Our target is the UPF0102 protein PBAT_14430, from Bacillales: MEEPRKKDTCKKDTRKQKGALAEEQATVYLVDQGYEIIDRNWRCRSGELDIVARKEDYLVFVEVRSRSGSTRYGTPAESVNTHKMIQVRKTAEVYLLYKQIDLETTRLRFDVIAVLLNTDMPVSSLDHIVEAF

We start from this 77-residue minibinder: SELDEDEAIILMYGVEVASDEPPSDEEIEAAIEETLPLLREEFGGRYDERRHRRALRRLYRRLRRIRRRFRRLLGRQ

Predicted complex (target, then binder):
Amino acid sequence: MEEPRKKDTCKKDTRKQKGALAEEQATVYLVDQGYEIIDRNWRCRSGELDIVARKEDYLVFVEVRSRSGSTRYGTPAESVNTHKMIQVRKTAEVYLLYKQIDLETTRLRFDVIAVLLNTDMPVSSLDHIVEAF
Amino acid sequence: SELDEDEAIILMYGVEVASDEPPSDEEIEAAIEETLPLLREEFGGRYDERRHRRALRRLYRRLRRIRRRFRRLLGRQ
Repeated sequence: MEEPRKKDTCKKDTRKQKGALAEEQATVYLVDQGYEIIDRNWRCRSGELDIVARKEDYLVFVEVRSRSGSTRYGTPAESVNTHKMIQVRKTAEVYLLYKQIDLETTRLRFDVIAVLLNTDMPVSSLDHIVEAF
Repeated sequence: SELDEDEAIILMYGVEVASDEPPSDEEIEAAIEETLPLLREEFGGRYDERRHRRALRRLYRRLRRIRRRFRRLLGRQ
């Protein structure tokens, strides 16, 4: 009679690893496109901002989305997306206050970067949606 | 002037207003009243109602200015 074995896999938080991989890929992409990364994973009680980046006179709030497996890009712009957009926008307002950003010299933009990951975790594709909201 | 330590903590705790529009004076006062008990819990012995009320009002008024500017920029699109 075999003793029950405790599962000994190191496979933990795969969703968290995929989110971190997608965010890292988005960061690399943005730098390659000439953006300066100002902040990552900035949090307050209102919510979180994945990436804050600058290019020319734009300050850009970038929401990173990751998907695994078979799902194609083309995320619906339904009410769920709208709730997240509102949350990000309100969190960005707190960020602007906290960093005391000069809105006379700074233009604002809200983007989405969607990253499709395969089972081996290499990036399958990346879609940068400028002015997504 | 620079953001003081209490203001920084208050912003990280969250300055919220129900709508996306620039808040009216009445909405600001209501938001302050809703927020002060949460600040009392957060600051504990460092809580000072008069000082924290003043800080909240200043921050909400700044938020209003940001929203007025932001709405004009978006509305020009």

The site centers on a target helix running from Arg89 to Lys99, where charged side chains flank the hydrophobic Leu96, Leu97 and Tyr98. Beside it lie a loop carrying Gln100, Leu103 and Glu104, and the strand residues Leu108 and Phe110. The binder meets this surface with its N-terminal loop and its first and third helices.

Every structure and binding effect here is inferred by computation, and none has been measured. We compare each candidate with the incumbent, the best design so far, on which it is built.

We begin with R69I, in the binder's third helix, where Arg69 rests against the target's Leu103. Our model suggests that this replacement enhances recognition of the target, so it becomes the incumbent. Ile69 keeps the contact, and the binder's Arg65 gains a salt bridge to target Glu104. A hydrophobic side chain is plausibly a better neighbor for leucine than a charged one.

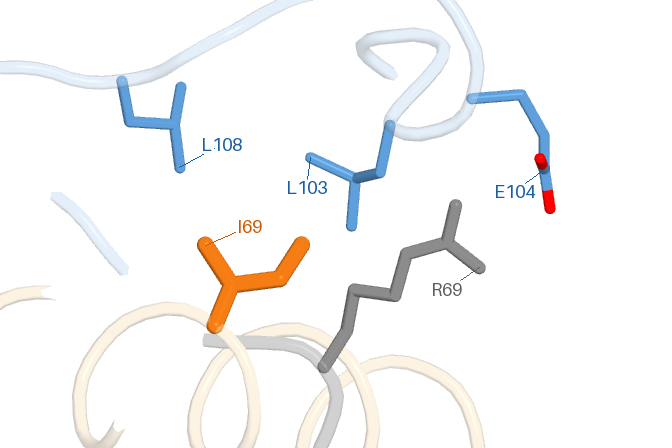
R69I, with the old side chain in gray, the new one in orange, and target Leu103, Glu104 and Leu108 in blue. Throughout, dashed lines are the polar contacts of just the one model drawn; the text goes by what most predictions agree on, which may be fewer bonds.

Further along that helix, L74R replaces a leucine lying against the target's Arg89. When we examine binding, the predicted result is a gain over the incumbent, and we carry Arg74 forward with Ile69. The arginine still touches Arg89, bringing like charges together, so the local contacts don't explain the gain. Elsewhere, the binder's Ser1 picks up a hydrogen bond to target Gln100.

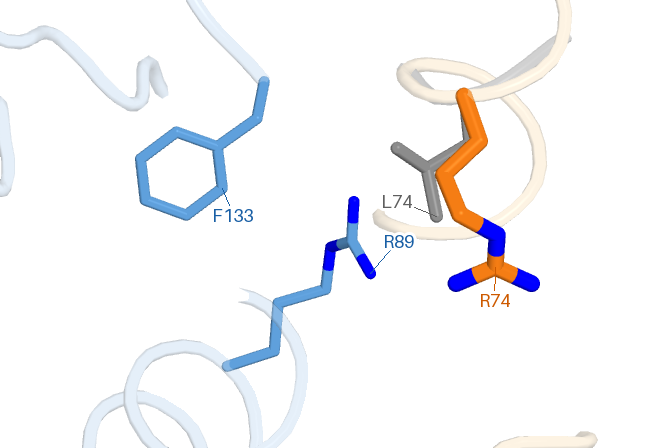
L74R, shown with target Arg89 and Phe133.

Now take L3S with L11M. The binder's Leu3 touches target Leu97, Tyr98 and Gln100, while Leu11, in its first helix, touches Val94, Leu97 and Tyr98. Incorporating both is expected to reduce affinity sharply. Ser3 makes no lasting contact, and Met11 loses Val94. Lost hydrophobic packing is a likely cause, though we can't divide the blame.

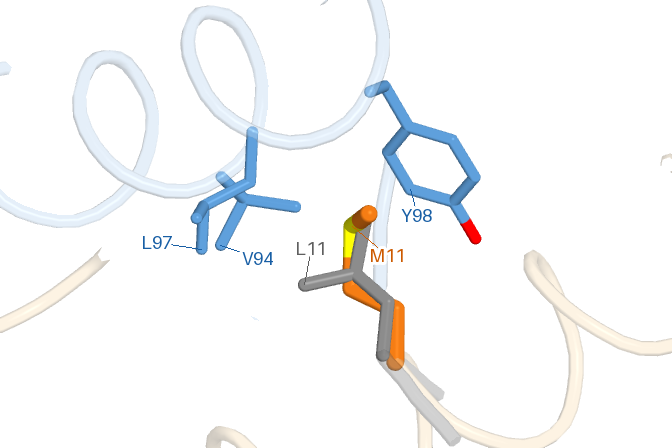
L11M, shown with target Val94, Leu97 and Tyr98.

E2S, in the N-terminal loop, removes a glutamate that forms a salt bridge with the target's Lys99. With it, the binder is predicted to be on par with the incumbent, which stays. Ser2 and Leu3 both gain backbone hydrogen bonds to target Gln100, perhaps offsetting the lost charge pair.

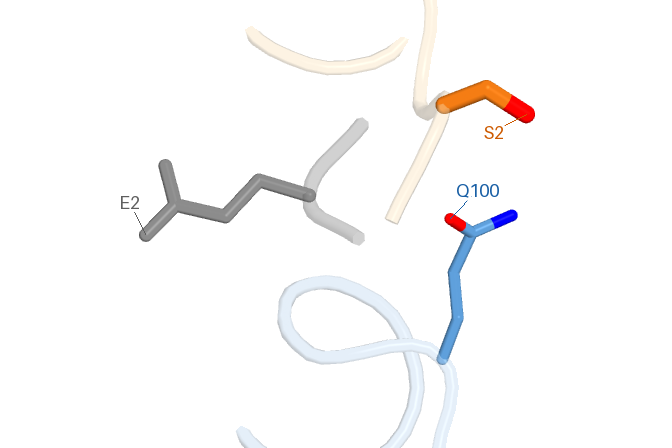
E2S and target Gln100, with the old binder laid onto the new pose.

The next candidate combines S1Q and L38E. The binder's Ser1 hydrogen-bonds to target Gln100, while Leu38, in its second helix, has no regular partner on the target. Should this pair be adopted, we expect the target to be held about equally tightly, so the incumbent remains. Gln1 only grazes Gln100 and Glu38 stays out of the interface, suggesting that the serine's bond is dispensable.

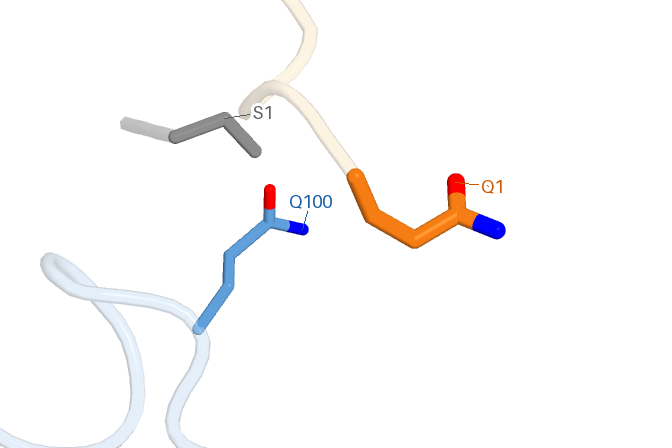
S1Q and target Gln100, with the old binder superimposed on the new pose.

L59P changes a third-helix leucine that just brushes the target's Leu97. In the model, this likely makes for a looser binder than the incumbent. Pro59 brushes Leu97 too, so the cost may lie in the backbone: proline lacks the amide hydrogen that helical bonding needs.

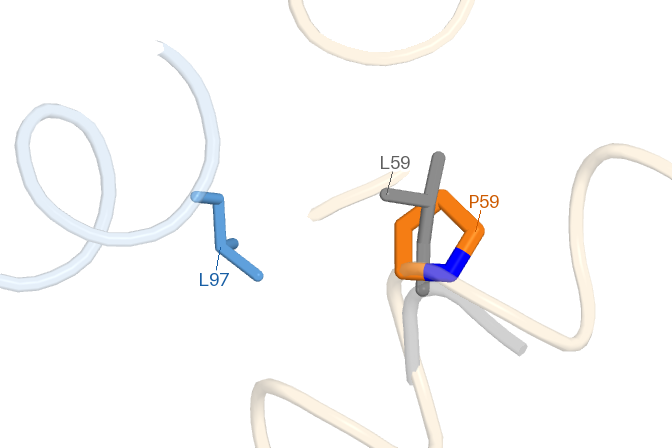
L59P, shown with target Leu97.

With L3W we return to the loop leucine that sits against target Leu97, Tyr98 and Gln100. Our model suggests that this greatly hinders recognition. Trp3 keeps Leu97 and Gln100 but loses Tyr98, as serine did. Leucine's fit against that ring seems to matter more than sheer hydrophobic bulk.

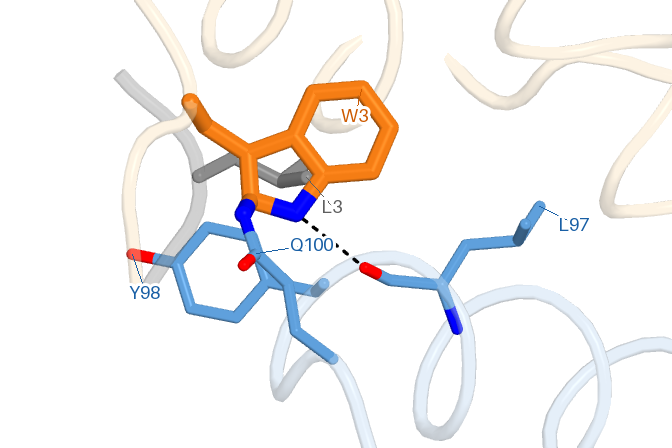
L3W, shown with target Leu97, Tyr98 and Gln100.

L11V shortens the first-helix side chain that meets target Val94, Leu97 and Tyr98. The computed result for binding is parity with the incumbent, which we keep. Val11 gives up Val94, while the binder's Met12 gains contacts with target Trp42, Cys44 and Tyr98. Losing Val94 appears tolerable, which hints that L3S was the costlier half of the earlier pair.

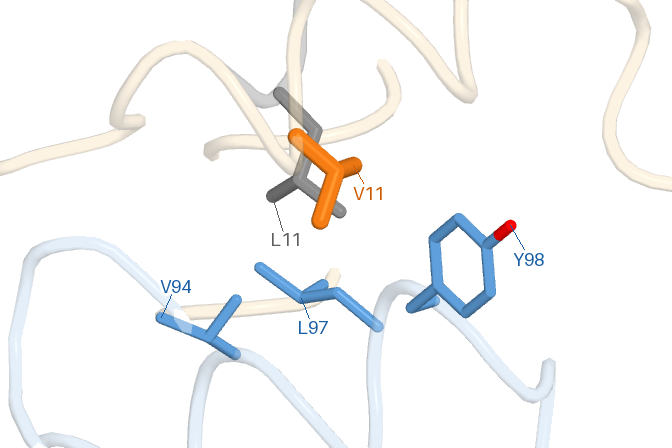
L11V, shown with target Val94, Leu97 and Tyr98.

R74N puts a short, neutral side chain where the binder's arginine lies beside target Arg89. Incorporating it is predicted to reduce affinity. Asn74 removes the like-charge pairing and hydrogen-bonds to Arg89, but no longer packs against it. Apparently that bond is no substitute for what the longer side chain provides.

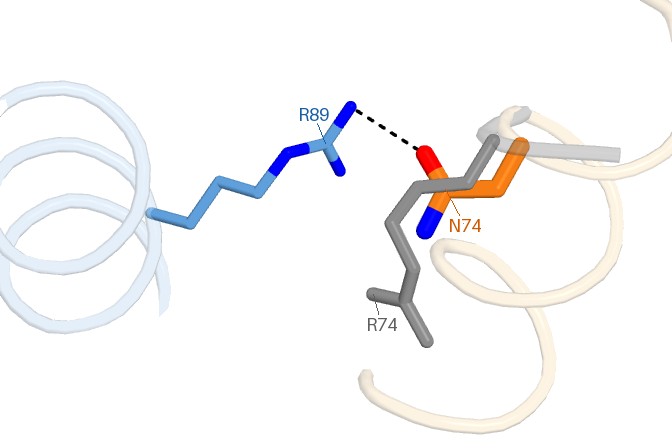
R74N, shown with target Arg89.

Next come S1Y and E2S together, at the binder residues that hydrogen-bond to target Gln100 and pair with Lys99, respectively. The prediction is a poorer binder than the incumbent. Tyr1 leans on Gln100, which Ser2 scarcely reaches. Since E2S alone is neutral, we might suspect the tyrosine, or the loss of both polar interactions at once.

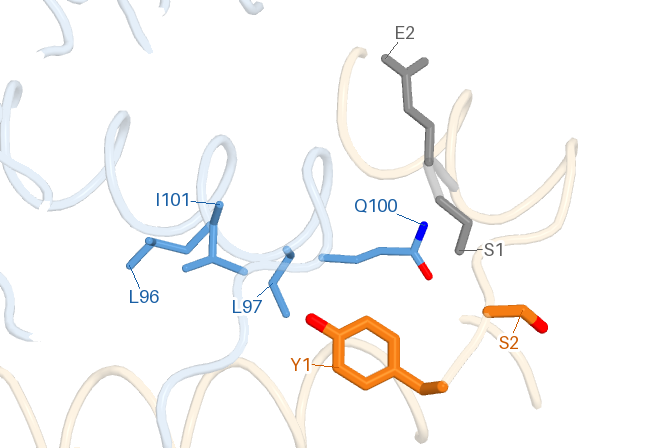
S1Y and E2S with target Leu96, Leu97, Gln100 and Ile101, the old binder overlaid on the new pose.

Consider V15Y with I69L. Val15, in the binder's first helix, lightly touches target Val94 and Leu97, and Ile69 sits against Leu103. Should both be adopted, the target is expected to be held much more weakly. Tyr15 makes fuller contact with the same partners, while Leu69 trades Leu103 for Leu108, and the binder's Arg65 also leaves Leu103. Uncovering that leucine may be costly, but neither replacement is tested alone.

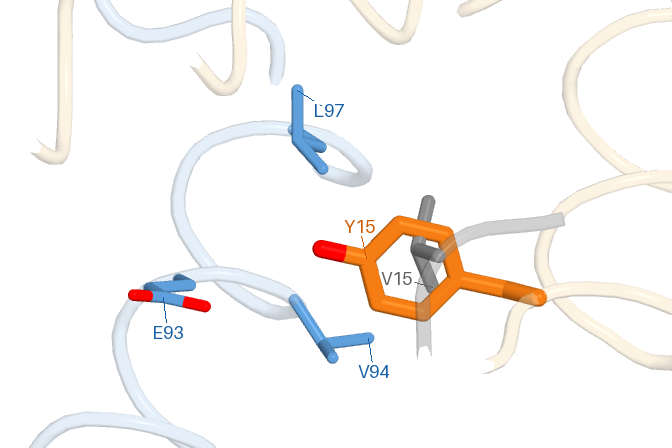
V15Y, shown with target Glu93, Val94 and Leu97.

R74Y brings an aromatic ring to the third-helix position where arginine meets target Arg89. By our calculations, it likely makes a far looser binder. Yet Tyr74 hydrogen-bonds to Arg89 and lies against both Arg89 and Phe110. These contacts don't account for the loss, though the cost of partly burying a hydroxyl is one possibility.

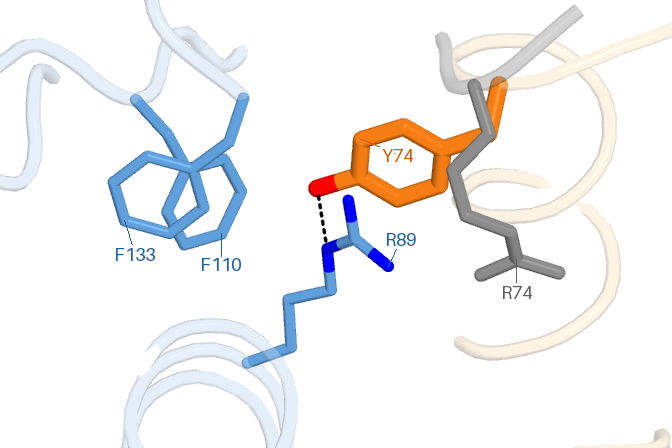
R74Y, shown with target Arg89, Phe110 and Phe133.

Next door, L73R replaces a leucine resting on the target's Leu108. Our model suggests that this hinders recognition. Arg73 still touches Leu108 and adds a hydrogen bond to its backbone, but it also approaches target Arg107. Repulsion there, or a charge on a hydrophobic patch, may outweigh the new bond.

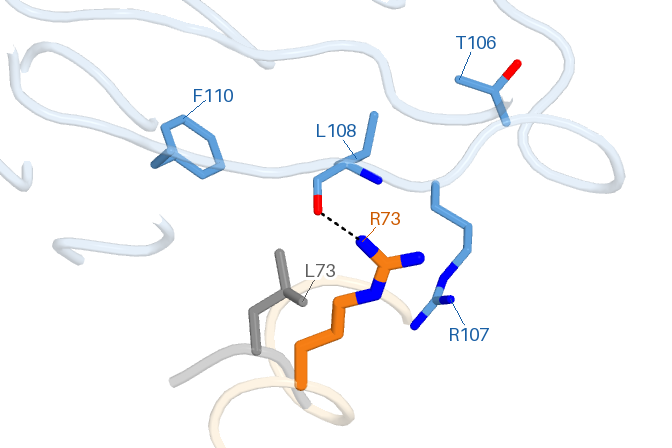
L73R, shown with target Thr106, Arg107, Leu108 and Phe110.

E2N revisits the loop glutamate paired with the target's Lys99. Examining modelled binding, we find parity, and the incumbent stands. Asn2 loses the salt bridge and only skims Gln100. Taken with E2S, this suggests that the bridge contributes little overall, as is common for exposed charge pairs.

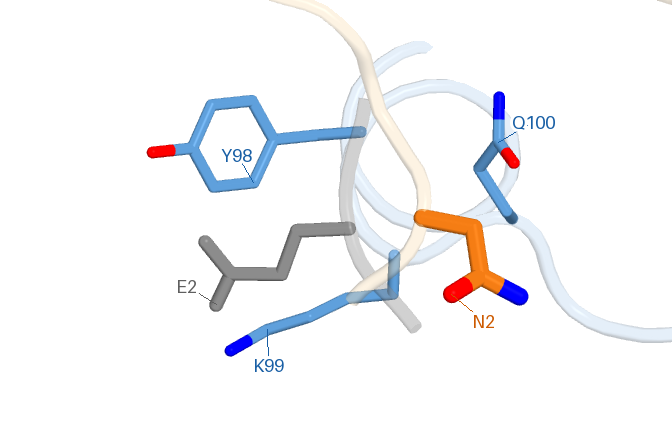
E2N, shown with target Tyr98, Lys99 and Gln100.

Now E2D alters that same partner of Lys99, and F70Y alters a third-helix ring nestled among target Arg89, Glu93, Leu96, Leu108 and Phe110. Incorporating the two is predicted to cut affinity steeply. Asp2 loses the salt bridge, and Tyr70 retains only Leu108 and Phe110. Given the tolerance at position 2, a poorly accommodated hydroxyl is the likelier cause, although this candidate doesn't isolate it.

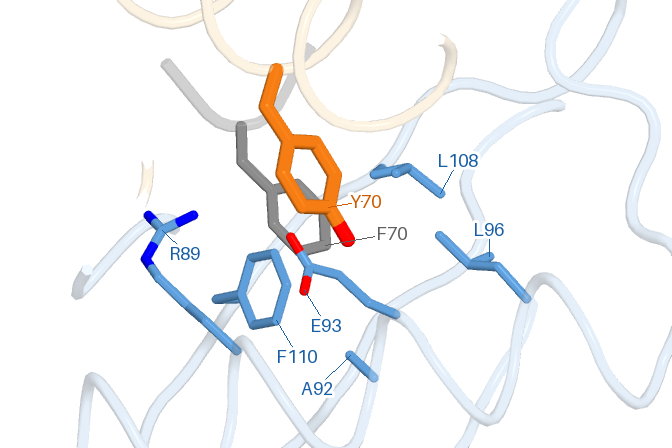
F70Y, shown with target Arg89, Ala92, Glu93, Leu96, Leu108 and Phe110.

V17Y and A18N sit where the binder's first helix ends, and both original residues make backbone hydrogen bonds to target Lys90. Should they be adopted, we predict a weaker hold on the target. Tyr17 preserves its bond, but Asn18 falls out of contact. Larger side chains may disturb the backbone's approach to the lysine.

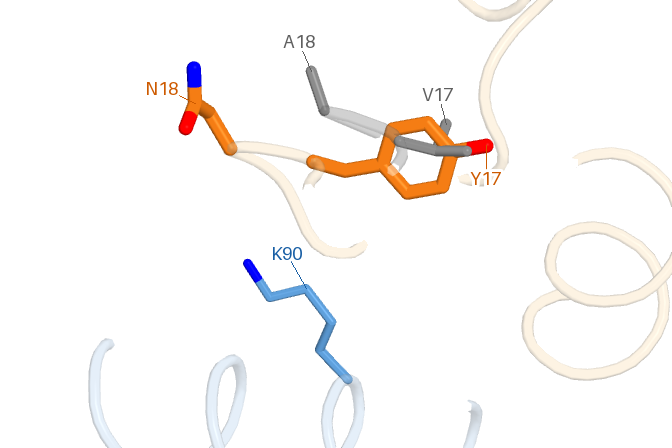
V17Y and A18N, shown with target Lys90.

L3M with F70I changes both the binder's leucine on target Leu97, Tyr98 and Gln100 and its phenylalanine spanning the target's helix and strand. In the model, the pair likely makes a much looser binder. Met3 keeps only Tyr98, Ile70 keeps only Leu108, and the binder shifts on the target. Both replacements are hydrophobic, so shape probably matters at one or both positions.

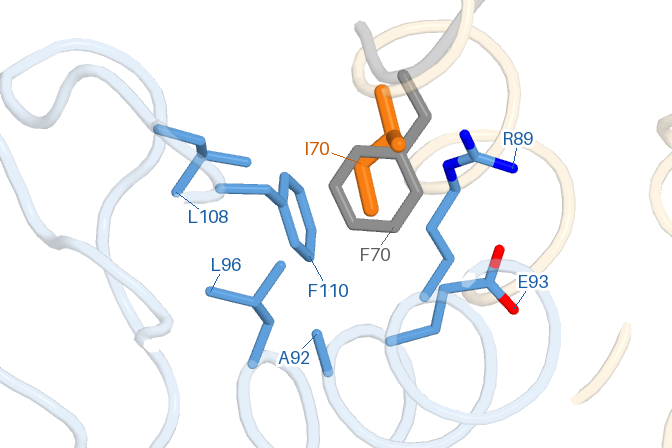
F70I, shown with target Arg89, Ala92, Glu93, Leu96, Leu108 and Phe110.

Now take S19G with R74F. Ser19, in a binder loop, makes glancing contact with target Lys90, while Arg74 lies against Arg89. The prediction is a better binder, and this becomes the incumbent. Gly19 has no persistent contact, while Phe74 settles against target Arg89, Phe110 and Phe133. An aromatic ring without charge or hydroxyl plausibly suits this corner, although glycine's flexibility could also contribute.

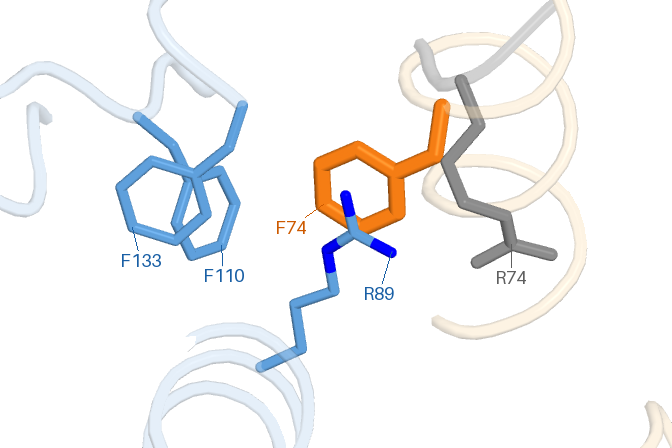
R74F, shown with target Arg89, Phe110 and Phe133.

That candidate is the best overall. It carries S19G, R69I and L74F relative to the start, and is predicted to bind far better, with a confidently modelled interface. Here is its sequence: SELDEDEAIILMYGVEVAGDEPPSDEEIEAAIEETLPLLREEFGGRYDERRHRRALRRLYRRLRRIRRIFRRLFGRQ

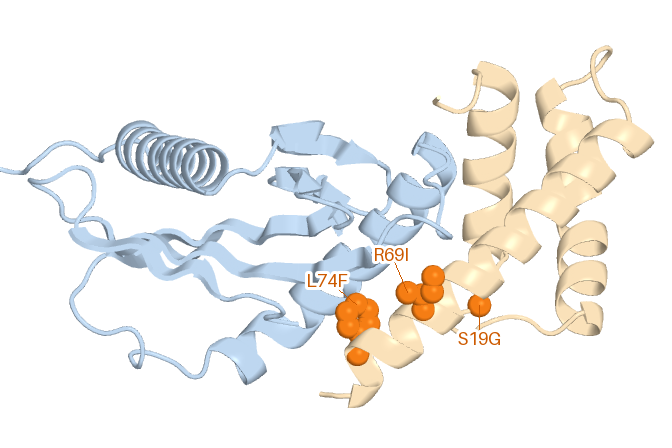
The final complex, with the target in pale blue, the binder in pale orange, and side chains that differ from the start as orange spheres.

So what does this target want? The predictions favor closely fitted hydrophobic side chains in two regions. In one, the binder's Leu3 and Leu11 cover the surface around target Leu97 and Tyr98, with valine also acceptable at 11. In the other, its third helix presents Ile69 to target Leu103, Phe70 to Leu96 and Phe110, and Leu73 to Leu108. Phe74, favored in company with Gly19, extends that patch to target Phe133. Salt bridges from the binder's Arg65 and Arg67 to target Glu104 and Glu93 border the patch, though neither arginine is varied here.

Binder positions 1 and 2 appear to tolerate modest polar replacements. The predictions disfavor tryptophan at 3, proline at 59, arginine at 73, and asparagine or tyrosine at 74, along with the combinations that disturb Leu3, Ile69, Phe70 or the backbone near target Lys90. Several of these candidates gain a hydrogen bond and still fare worse, so on this surface the model favors preserving the nonpolar fit over adding polar contacts.